# Minibinder design against the PH domain of human oxysterol-binding protein-related protein 1

Target sequence: LKRYEGPLWKSSRFFGWRLFWVVLEHGVLSWYRKQPDAVHNIYRQGCKHLTQAVCTVKSTDSCLFFIKCFDDTIHGFRVPKNSLQQSREDWLEAIEEHSA

Starting binder: QYLSKKEQREIKREGLEVFEALQKNGGKIKSKYPNTFVFNDDDEELNKLFDRLKELAQRYDDGVLEEEQ

Computed backbone of the complex, before any changes:
Amino acid sequence: LKRYEGPLWKSSRFFGWRLFWVVLEHGVLSWYRKQPDAVHNIYRQGCKHLTQAVCTVKSTDSCLFFIKCFDDTIHGFRVPKNSLQQSREDWLEAIEEHSA
Amino acid sequence: QYLSKKEQREIKREGLEVFEALQKNGGKIKSKYPNTFVFNDDDEELNKLFDRLKELAQRYDDGVLEEEQ
């Protein structure tokens, strides 16, 4: 499995949507405040194992997806609109590969 | 404002119920991602469920770390 990473907005109780640097590696989804923290693997803000993860999307909102994790927690993400290198579908493909 | 453990469990339970309802009534995108389902957003009831899912995900405290395996 290849490391896949980039910026995603994540749902947040106090802020609505908060920007994180998100990393997929070894079947684990992790999120950090900024890219250098992810590079050095410090100050990780959260993580979830993607074993048996299920995603859902709305057909008319191309930036939004939700992940249901094995522990029955649900996490929402939005792909930043100015991300020219990564689409929601790129993220769904990477998540599928890490959850198989 | 902090959520109690009971409130967090209740939000998680409702989120799962809403997600499962979407899964039962939604379709999958054919031939791309077997563990992803897409729902038709011209269905008013499914759109209400999706909006509720967004609301519940925003109320959950997503700063809690889980142990790695």
């Amino acid at each position: 499995l290849k490391r896949y990473e980039g910026p995603l907005w994540k749902s947040s109780r106090f802020f609505g949507w908060r920007l994180f640097w998100v990393v997929l590696e070894h079947g684990v989804l992790s999120w950090y405040r900024k890219q250098p923290d992810a590079v050095h693997n410090i100050y990780r803000q959260g993580c979830k194992h993607l074993t048996q993860a299920v995603c859902t999307v709305k057909s008319t909102d191309s930036c939004l997806f939700f992940i249901k994790c094995f522990d029955d927690t649900i996490h929402g993400f939005r792909v930043p609109k100015n991300s020219l290198q990564q689409s929601r579908e790129d993220w769904l493909e990477a998540i599928e590969e890490h959850s198989a | 404002q902090y959520l109690s453990k009971k409130e967090q469990r209740e939000i998680k339970r409702e989120g799962l119920e809403v997600f499962e309802a979407l899964q039962k009534n939604g379709g999958k995108i054919k031939s791309k991602y077997p563990n992803t389902f897409v729902f038709n957003d011209d269905d008013e009831e499914l759109n209400k469920l999706f909006d509720r899912l967004k609301e519940l995900a925003q109320r959950y405290d997503d700063g809690v770390l889980e142990e790695e395996q």

All structures and binding outcomes here are computed, not measured.

## Design 1: Q1M+E20D+Y33F

The short version for Q1M+E20D+Y33F: binding is predicted to worsen. In the binder's central loop, F33 still rests against target L92 and E93, but lacks the hydroxyl and loses the hydrogen bond to the E89 backbone. M1 trades a backbone hydrogen bond to target R13 for packing against R13 and F14, while D20 gains a salt bridge to target K68. The cost cannot be assigned to one mutation, and the starting binder remains the working design.

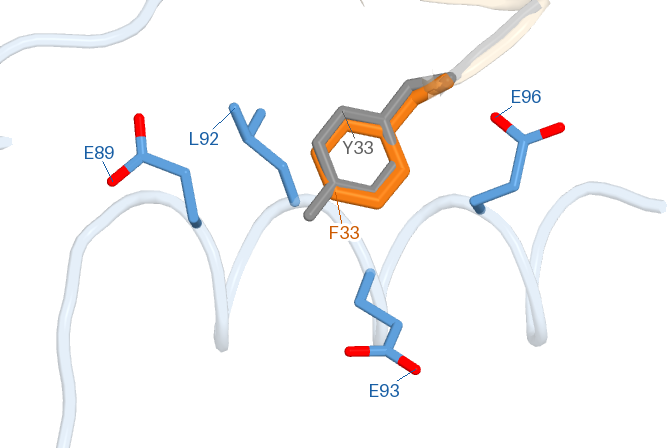
Y33F near target E89, L92, E93 and E96, with the old side chain gray, the new one orange and target residues blue. Only one of the repeated predictions is pictured each time, with dashes for its possible hydrogen bonds; a bond that most other predictions lack is treated as absent in the text.

## Design 2: Q1M+Y33F+E67D

With Q1M+Y33F+E67D, the binder is expected to hold about as tightly as the working design, which stays. F33 again loses the hydrogen bond but lies more broadly along the target helix, and D67 makes no lasting contact. Since Q1M and Y33F are tolerated here, E20D becomes the likeliest cause of the previous loss, despite its salt bridge.

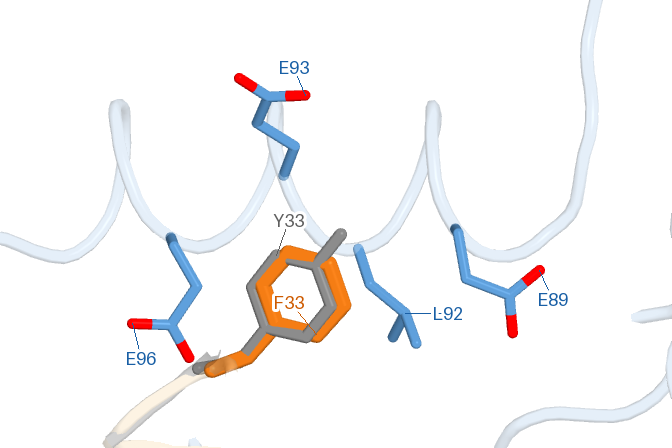
Y33F beside target E89, L92, E93 and E96.

## Design 3: K12R+L16Y+F19W

For K12R+L16Y+F19W, the predicted call is weaker binding. All three sit in the binder's first helix. W19 extends its reach to target C55 and F66, but Y16 loses target K68, and R12 gives up a hydrogen bond to the target D71 backbone. Together, the larger side chains may keep this helix from seating well.

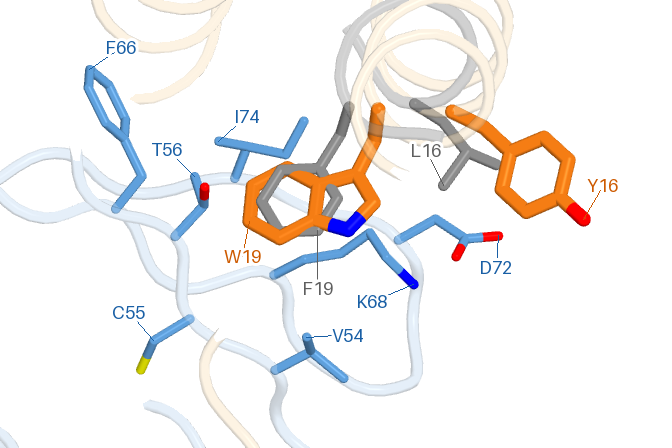
F19W and L16Y among target V54, C55, T56, F66, K68, D72 and I74.

## Design 4: P34S+D41E+R59I

Consider P34S+D41E+R59I, which probably worsens modelled binding. S34 adds a backbone hydrogen bond to target E96, and position 59 stays peripheral. Binder D41 lies against target K58 and hydrogen-bonds to T60, whereas E41 finds no stable partner in this model. That loss may matter, though the combination does not show which mutation causes it.

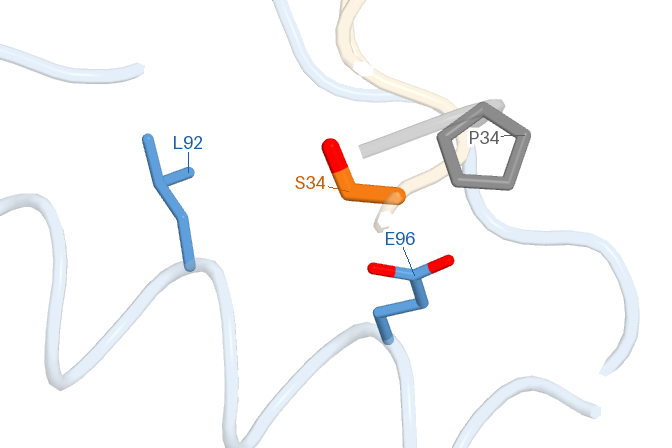
P34S near target L92 and E96.

## Design 5: F37S+G63H+Q69H

In short, F37S+G63H+Q69H is predicted to bind worse. Binder residue 37 runs alongside a target strand, pairing with the backbone of C55 and V57. Serine preserves that pairing but loses the ring's cover of target V54, C55 and T56. Neither histidine engages the target, so the lost aromatic packing is the likeliest explanation.

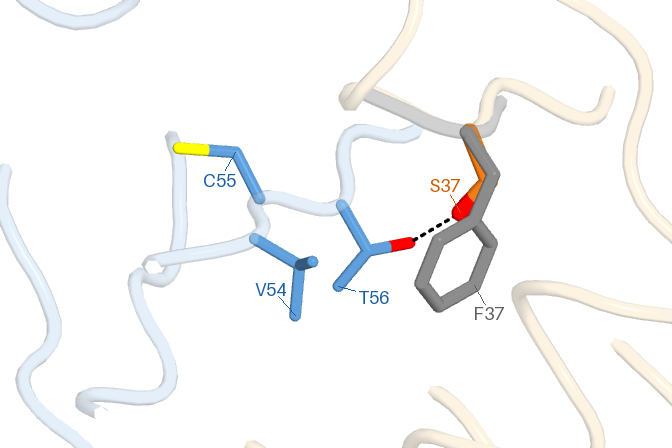
F37S against target V54, C55 and T56.

## Design 6: Y2F

Y2F is evaluated alone, and its predicted binding is about level with the working design. Either ring only grazes the target loop around R13, which suggests that the hydroxyl near the binder's N-terminus contributes little in this setting. The mutation is not kept.

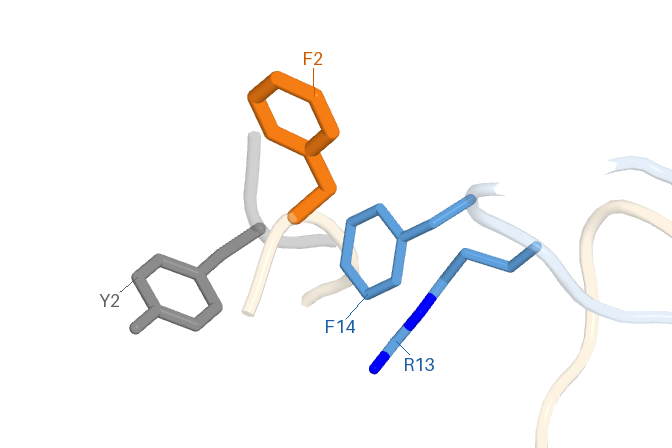
Y2F near target R13 and F14.

## Design 7: T36R

The computed call on T36R is that binding probably weakens. In the central loop, T36 nestles against target C55 and L92. Arginine leaves C55 and forms a salt bridge with target E96, while binder Y33 loses its hold on target L92 and the E89 backbone. The long side chain appears to disturb the loop more than the charge pair repays.

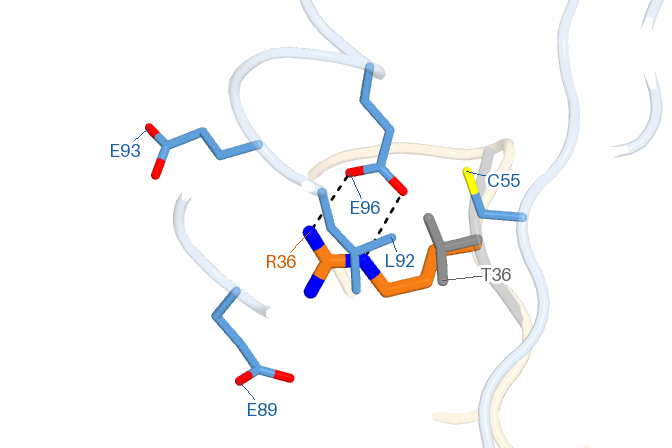
T36R among target C55, E89, L92, E93 and E96.

## Design 8: Y2E+G15W+T36Y

Consider Y2E+G15W+T36Y, which lowers predicted affinity. W15 reaches from the first helix to target T73, I74 and the D72 backbone. Y36 adds contact with target V57, and E2 stays marginal. These gains do not explain the result, although binder Y33 again loses its hydrogen bond to target E89, and bulk at 15 or 36 may strain the fit.

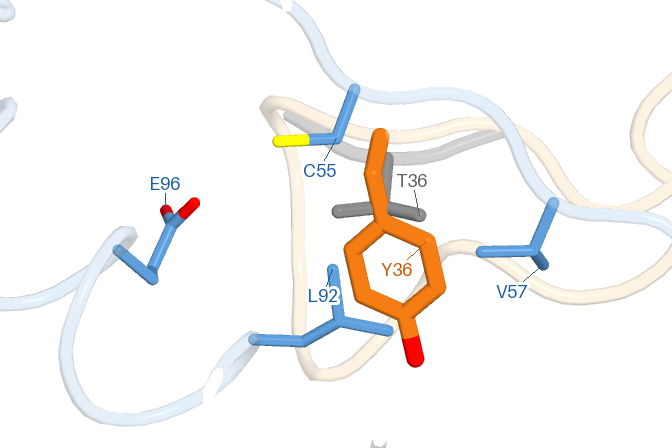
T36Y among target C55, V57, L92 and E96.

## Design 9: L16R+N35F+Q69S

The short version for L16R+N35F+Q69S: no change in binding is predicted. R16 gains a salt bridge to target D72 but leaves K68. F35 keeps the backbone pairing with target C55 and exchanges hydrogen bonds to E96 for contact with V54, while S69 hardly engages. The binder shifts on the target, and gains and losses may cancel. The working design is still the starting binder.

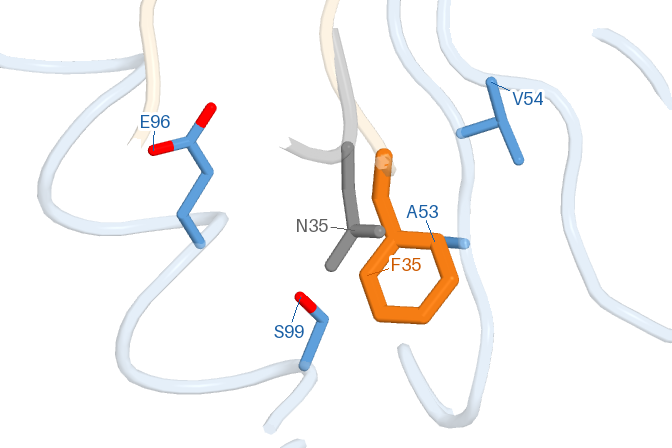
N35F near target A53, V54, E96 and S99.

## Design 10: D41E

D41E is now evaluated alone, and the result is a predicted tighter binder that becomes the working design. Aspartate at this loop position hydrogen-bonds to target T60. Glutamate, one methylene longer, bonds to the backbones and side chains of both S59 and T60, so better reach plausibly explains the gain. The same mutation makes no lasting contact in design 4, suggesting that its benefit depends on the surrounding sequence.

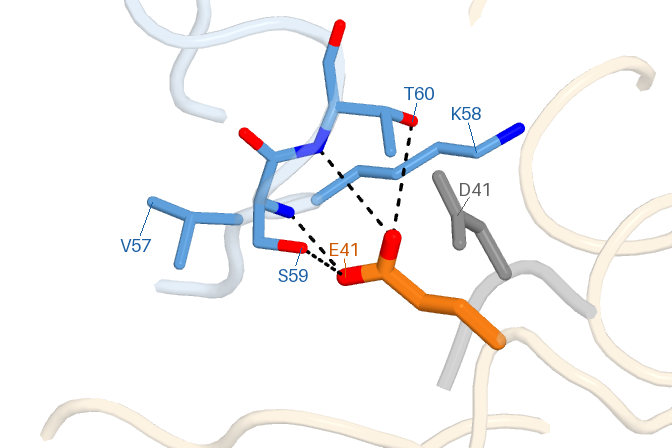
D41E beside target V57, K58, S59 and T60.

## Design 11: G15M+K54E+D61S

For G15M+K54E+D61S, the predicted call is slightly improved binding, and all three carry forward. M15 adds nonpolar contact with target I74. In the second helix, E54 stays against target F66 and swaps a salt bridge with target D61 for one with R78, leaving it near a like charge. Binder S61 only brushes target R13. No single mutation can be credited.

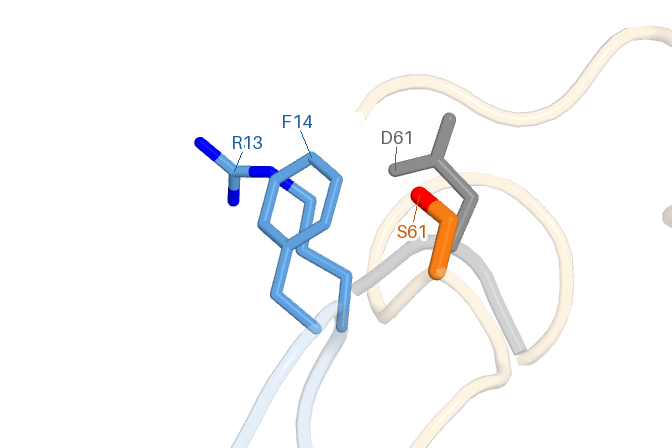
Binder D61S near target R13 and F14.

## Design 12: Q58F

Consider Q58F, which leaves modelled binding about where it is. Binder Q58, in the second helix, already lies against target W17, and phenylalanine keeps that contact while adding G16. An aromatic ring seems to offer little over glutamine here, and Q58 stays.

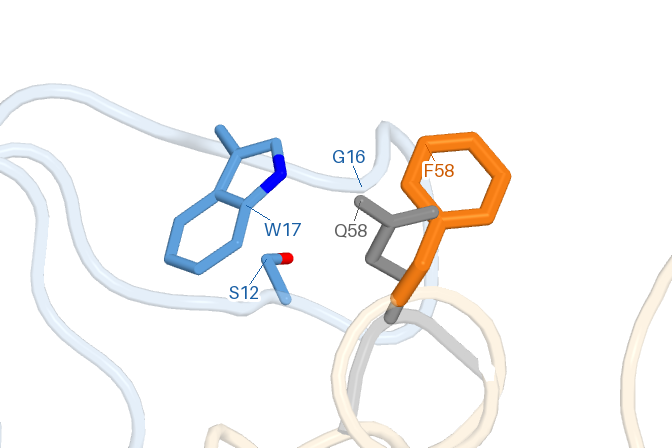
Q58F beside target S12, G16 and W17.

## Design 13: T36S+F50W+A57V

In short, T36S+F50W+A57V is predicted to bind better, and it becomes the working design. From the second helix, W50 meets the same target residues as F50: T56, V57, K58, L64 and F66. Its larger ring may fill this largely nonpolar patch more completely. Binder V57 makes firmer contact with target F66 than alanine does, and S36 retains target C55. Their separate shares are unresolved.

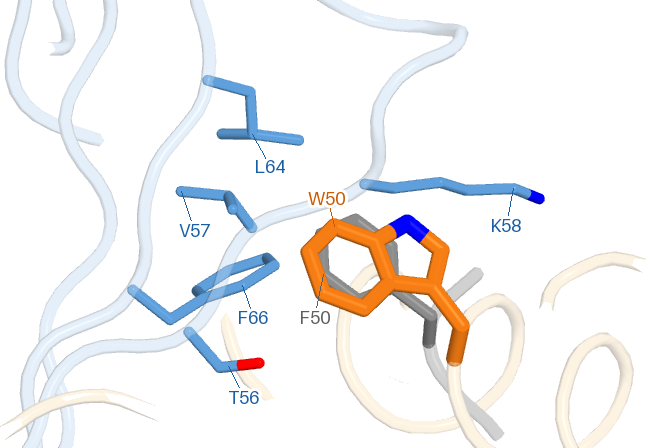
F50W against target T56, V57, K58, L64 and F66.

## Design 14: Y2L+Y33A+E67D

With Y2L+Y33A+E67D, expected affinity roughly matches the working design, which stays. L2 loses the tyrosine's hydrogen bond and packing with target R13, and D67 remains peripheral. A33 still touches target L92 and exchanges E93 for E96. Neither tyrosine appears essential, perhaps because new hydrogen bonds from binder N35 to target E96 compensate.

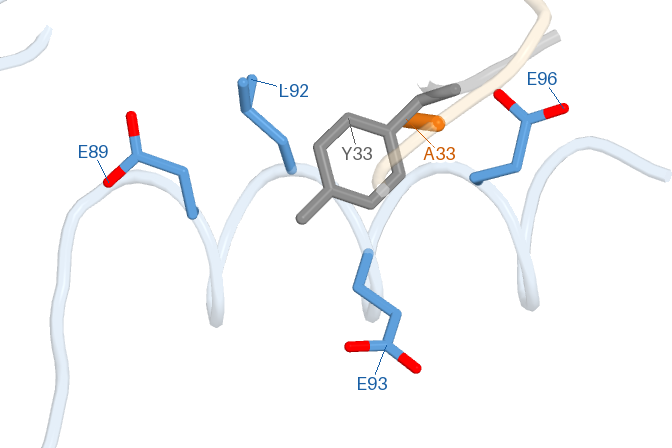
Y33A near target E89, L92, E93 and E96.

## Design 15: S36W+W50A+Q58Y

The computed call on S36W+W50A+Q58Y is far weaker binding. A50 keeps only target K58, losing T56, V57, L64 and F66. W36 leaves target C55 for the helix around L92, Y58 engages target W17, and the binder changes position. Emptying the nonpolar patch is a likely cause, though bulk at 36 may add to the damage.

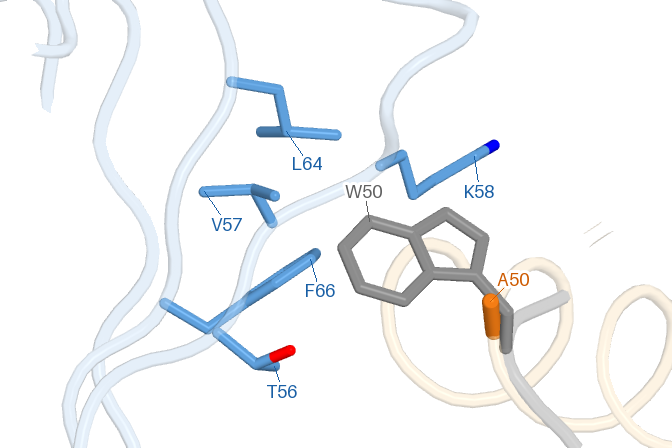
W50A facing target T56, V57, K58, L64 and F66.

## Design 16: Q1M+L16S+Y33A

Consider Q1M+L16S+Y33A, which reduces predicted affinity. S16 replaces leucine's packing against target K68 and D72 with a hydrogen bond to K68. A33 retains only target L92, and M1 stays marginal. Q1M and Y33A each appear in earlier neutral combinations, so suspicion falls on L16S: serine may be too short to cover this surface.

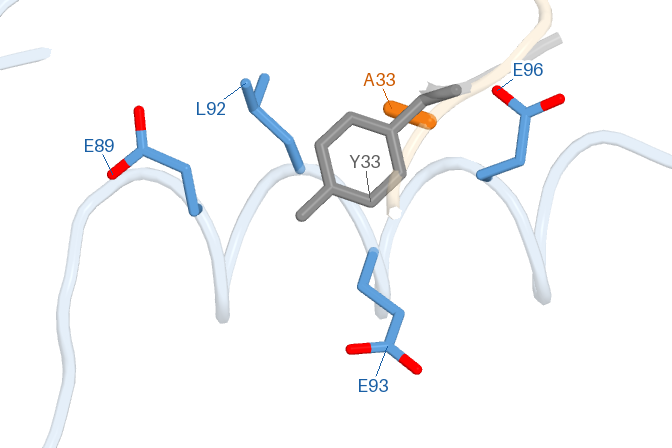
Y33A beside target E89, L92, E93 and E96.

## Design 17: E41D+W50F+S61D

The short version for E41D+W50F+S61D: worse binding is expected. Each mutation restores a starting residue. D41 still hydrogen-bonds to the target's S59 loop, F50 meets the same patch as W50, and binder D61 keeps target S11 and S12. These contacts do not explain the loss, but it agrees with the earlier gains from the opposite changes.

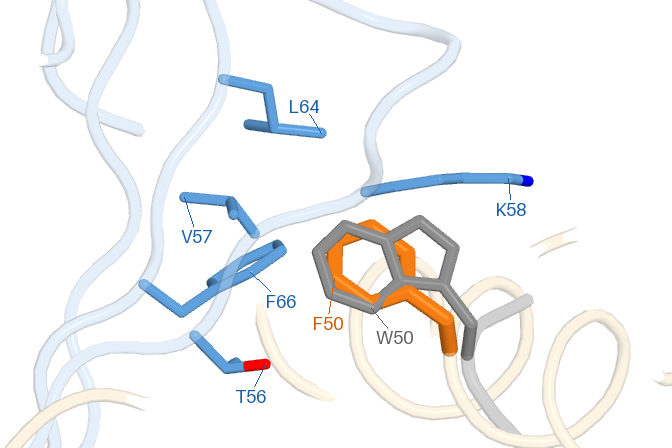
W50F against target T56, V57, K58, L64 and F66.

## Design 18: Q23K+P34S+L65P

Q23K+P34S+L65P gives a binder predicted to be about as tight as the working design. S34 replaces proline's packing against target E96 with hydrogen bonds. K23, in the first helix, brings a like charge near target K68, and P65 stays off the interface. The effects may offset each other, and none of the mutations is kept.

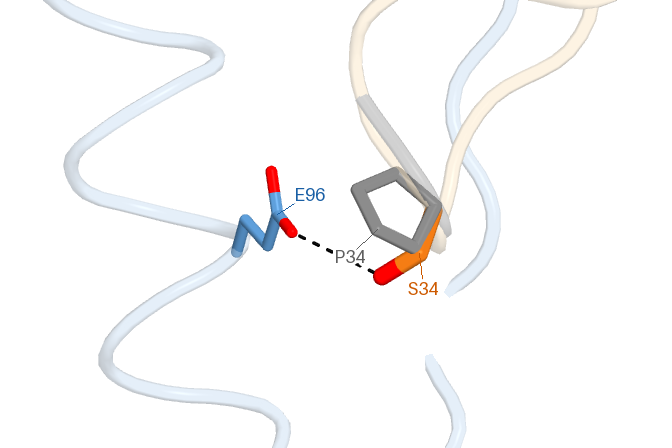
P34S beside target E96.

## The final design: G15M+T36S+D41E+F50W+K54E+A57V+D61S

Design 13, which includes the mutations from designs 10 and 11, is the best overall and is predicted to bind far better than the starting binder.

Final binder: QYLSKKEQREIKREMLEVFEALQKNGGKIKSKYPNSFVFNEDDEELNKLWDRLEELVQRYSDGVLEEEQ

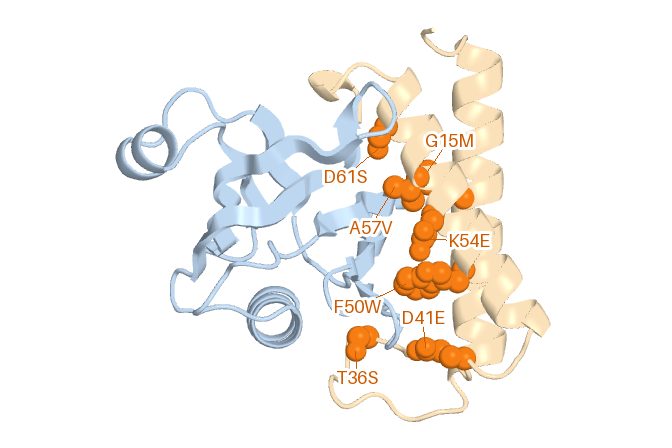
The final complex, with the target pale blue, the binder pale orange and side chains that differ from the start as orange spheres.

## What this target wants from a binder

The predictions favor nonpolar cover of the target's strands. Binder W50, L53 and V57 gather around target F66, while L16 and F19 cover the neighboring surface around K68 and I74. Tryptophan is the preferred residue at 50, although it is never tested alone.

In the binder's central loop, they favor backbone pairing of N35 and F37 with target C55, an aromatic ring at 37 and a small side chain at 36. Glutamate at 41, reaching the target's S59 loop, is the only gain isolated to one mutation. Binder positions 2, 33, 34 and 58 tolerate some substitution.

The predictions argue against shrinking binder L16, F37 or W50 to serine or alanine, placing bulk at 36, or enlarging positions 12, 16 and 19 together, though most of this evidence comes from combined mutations. A new salt bridge or hydrogen bond tends to bring no predicted gain when it displaces existing packing.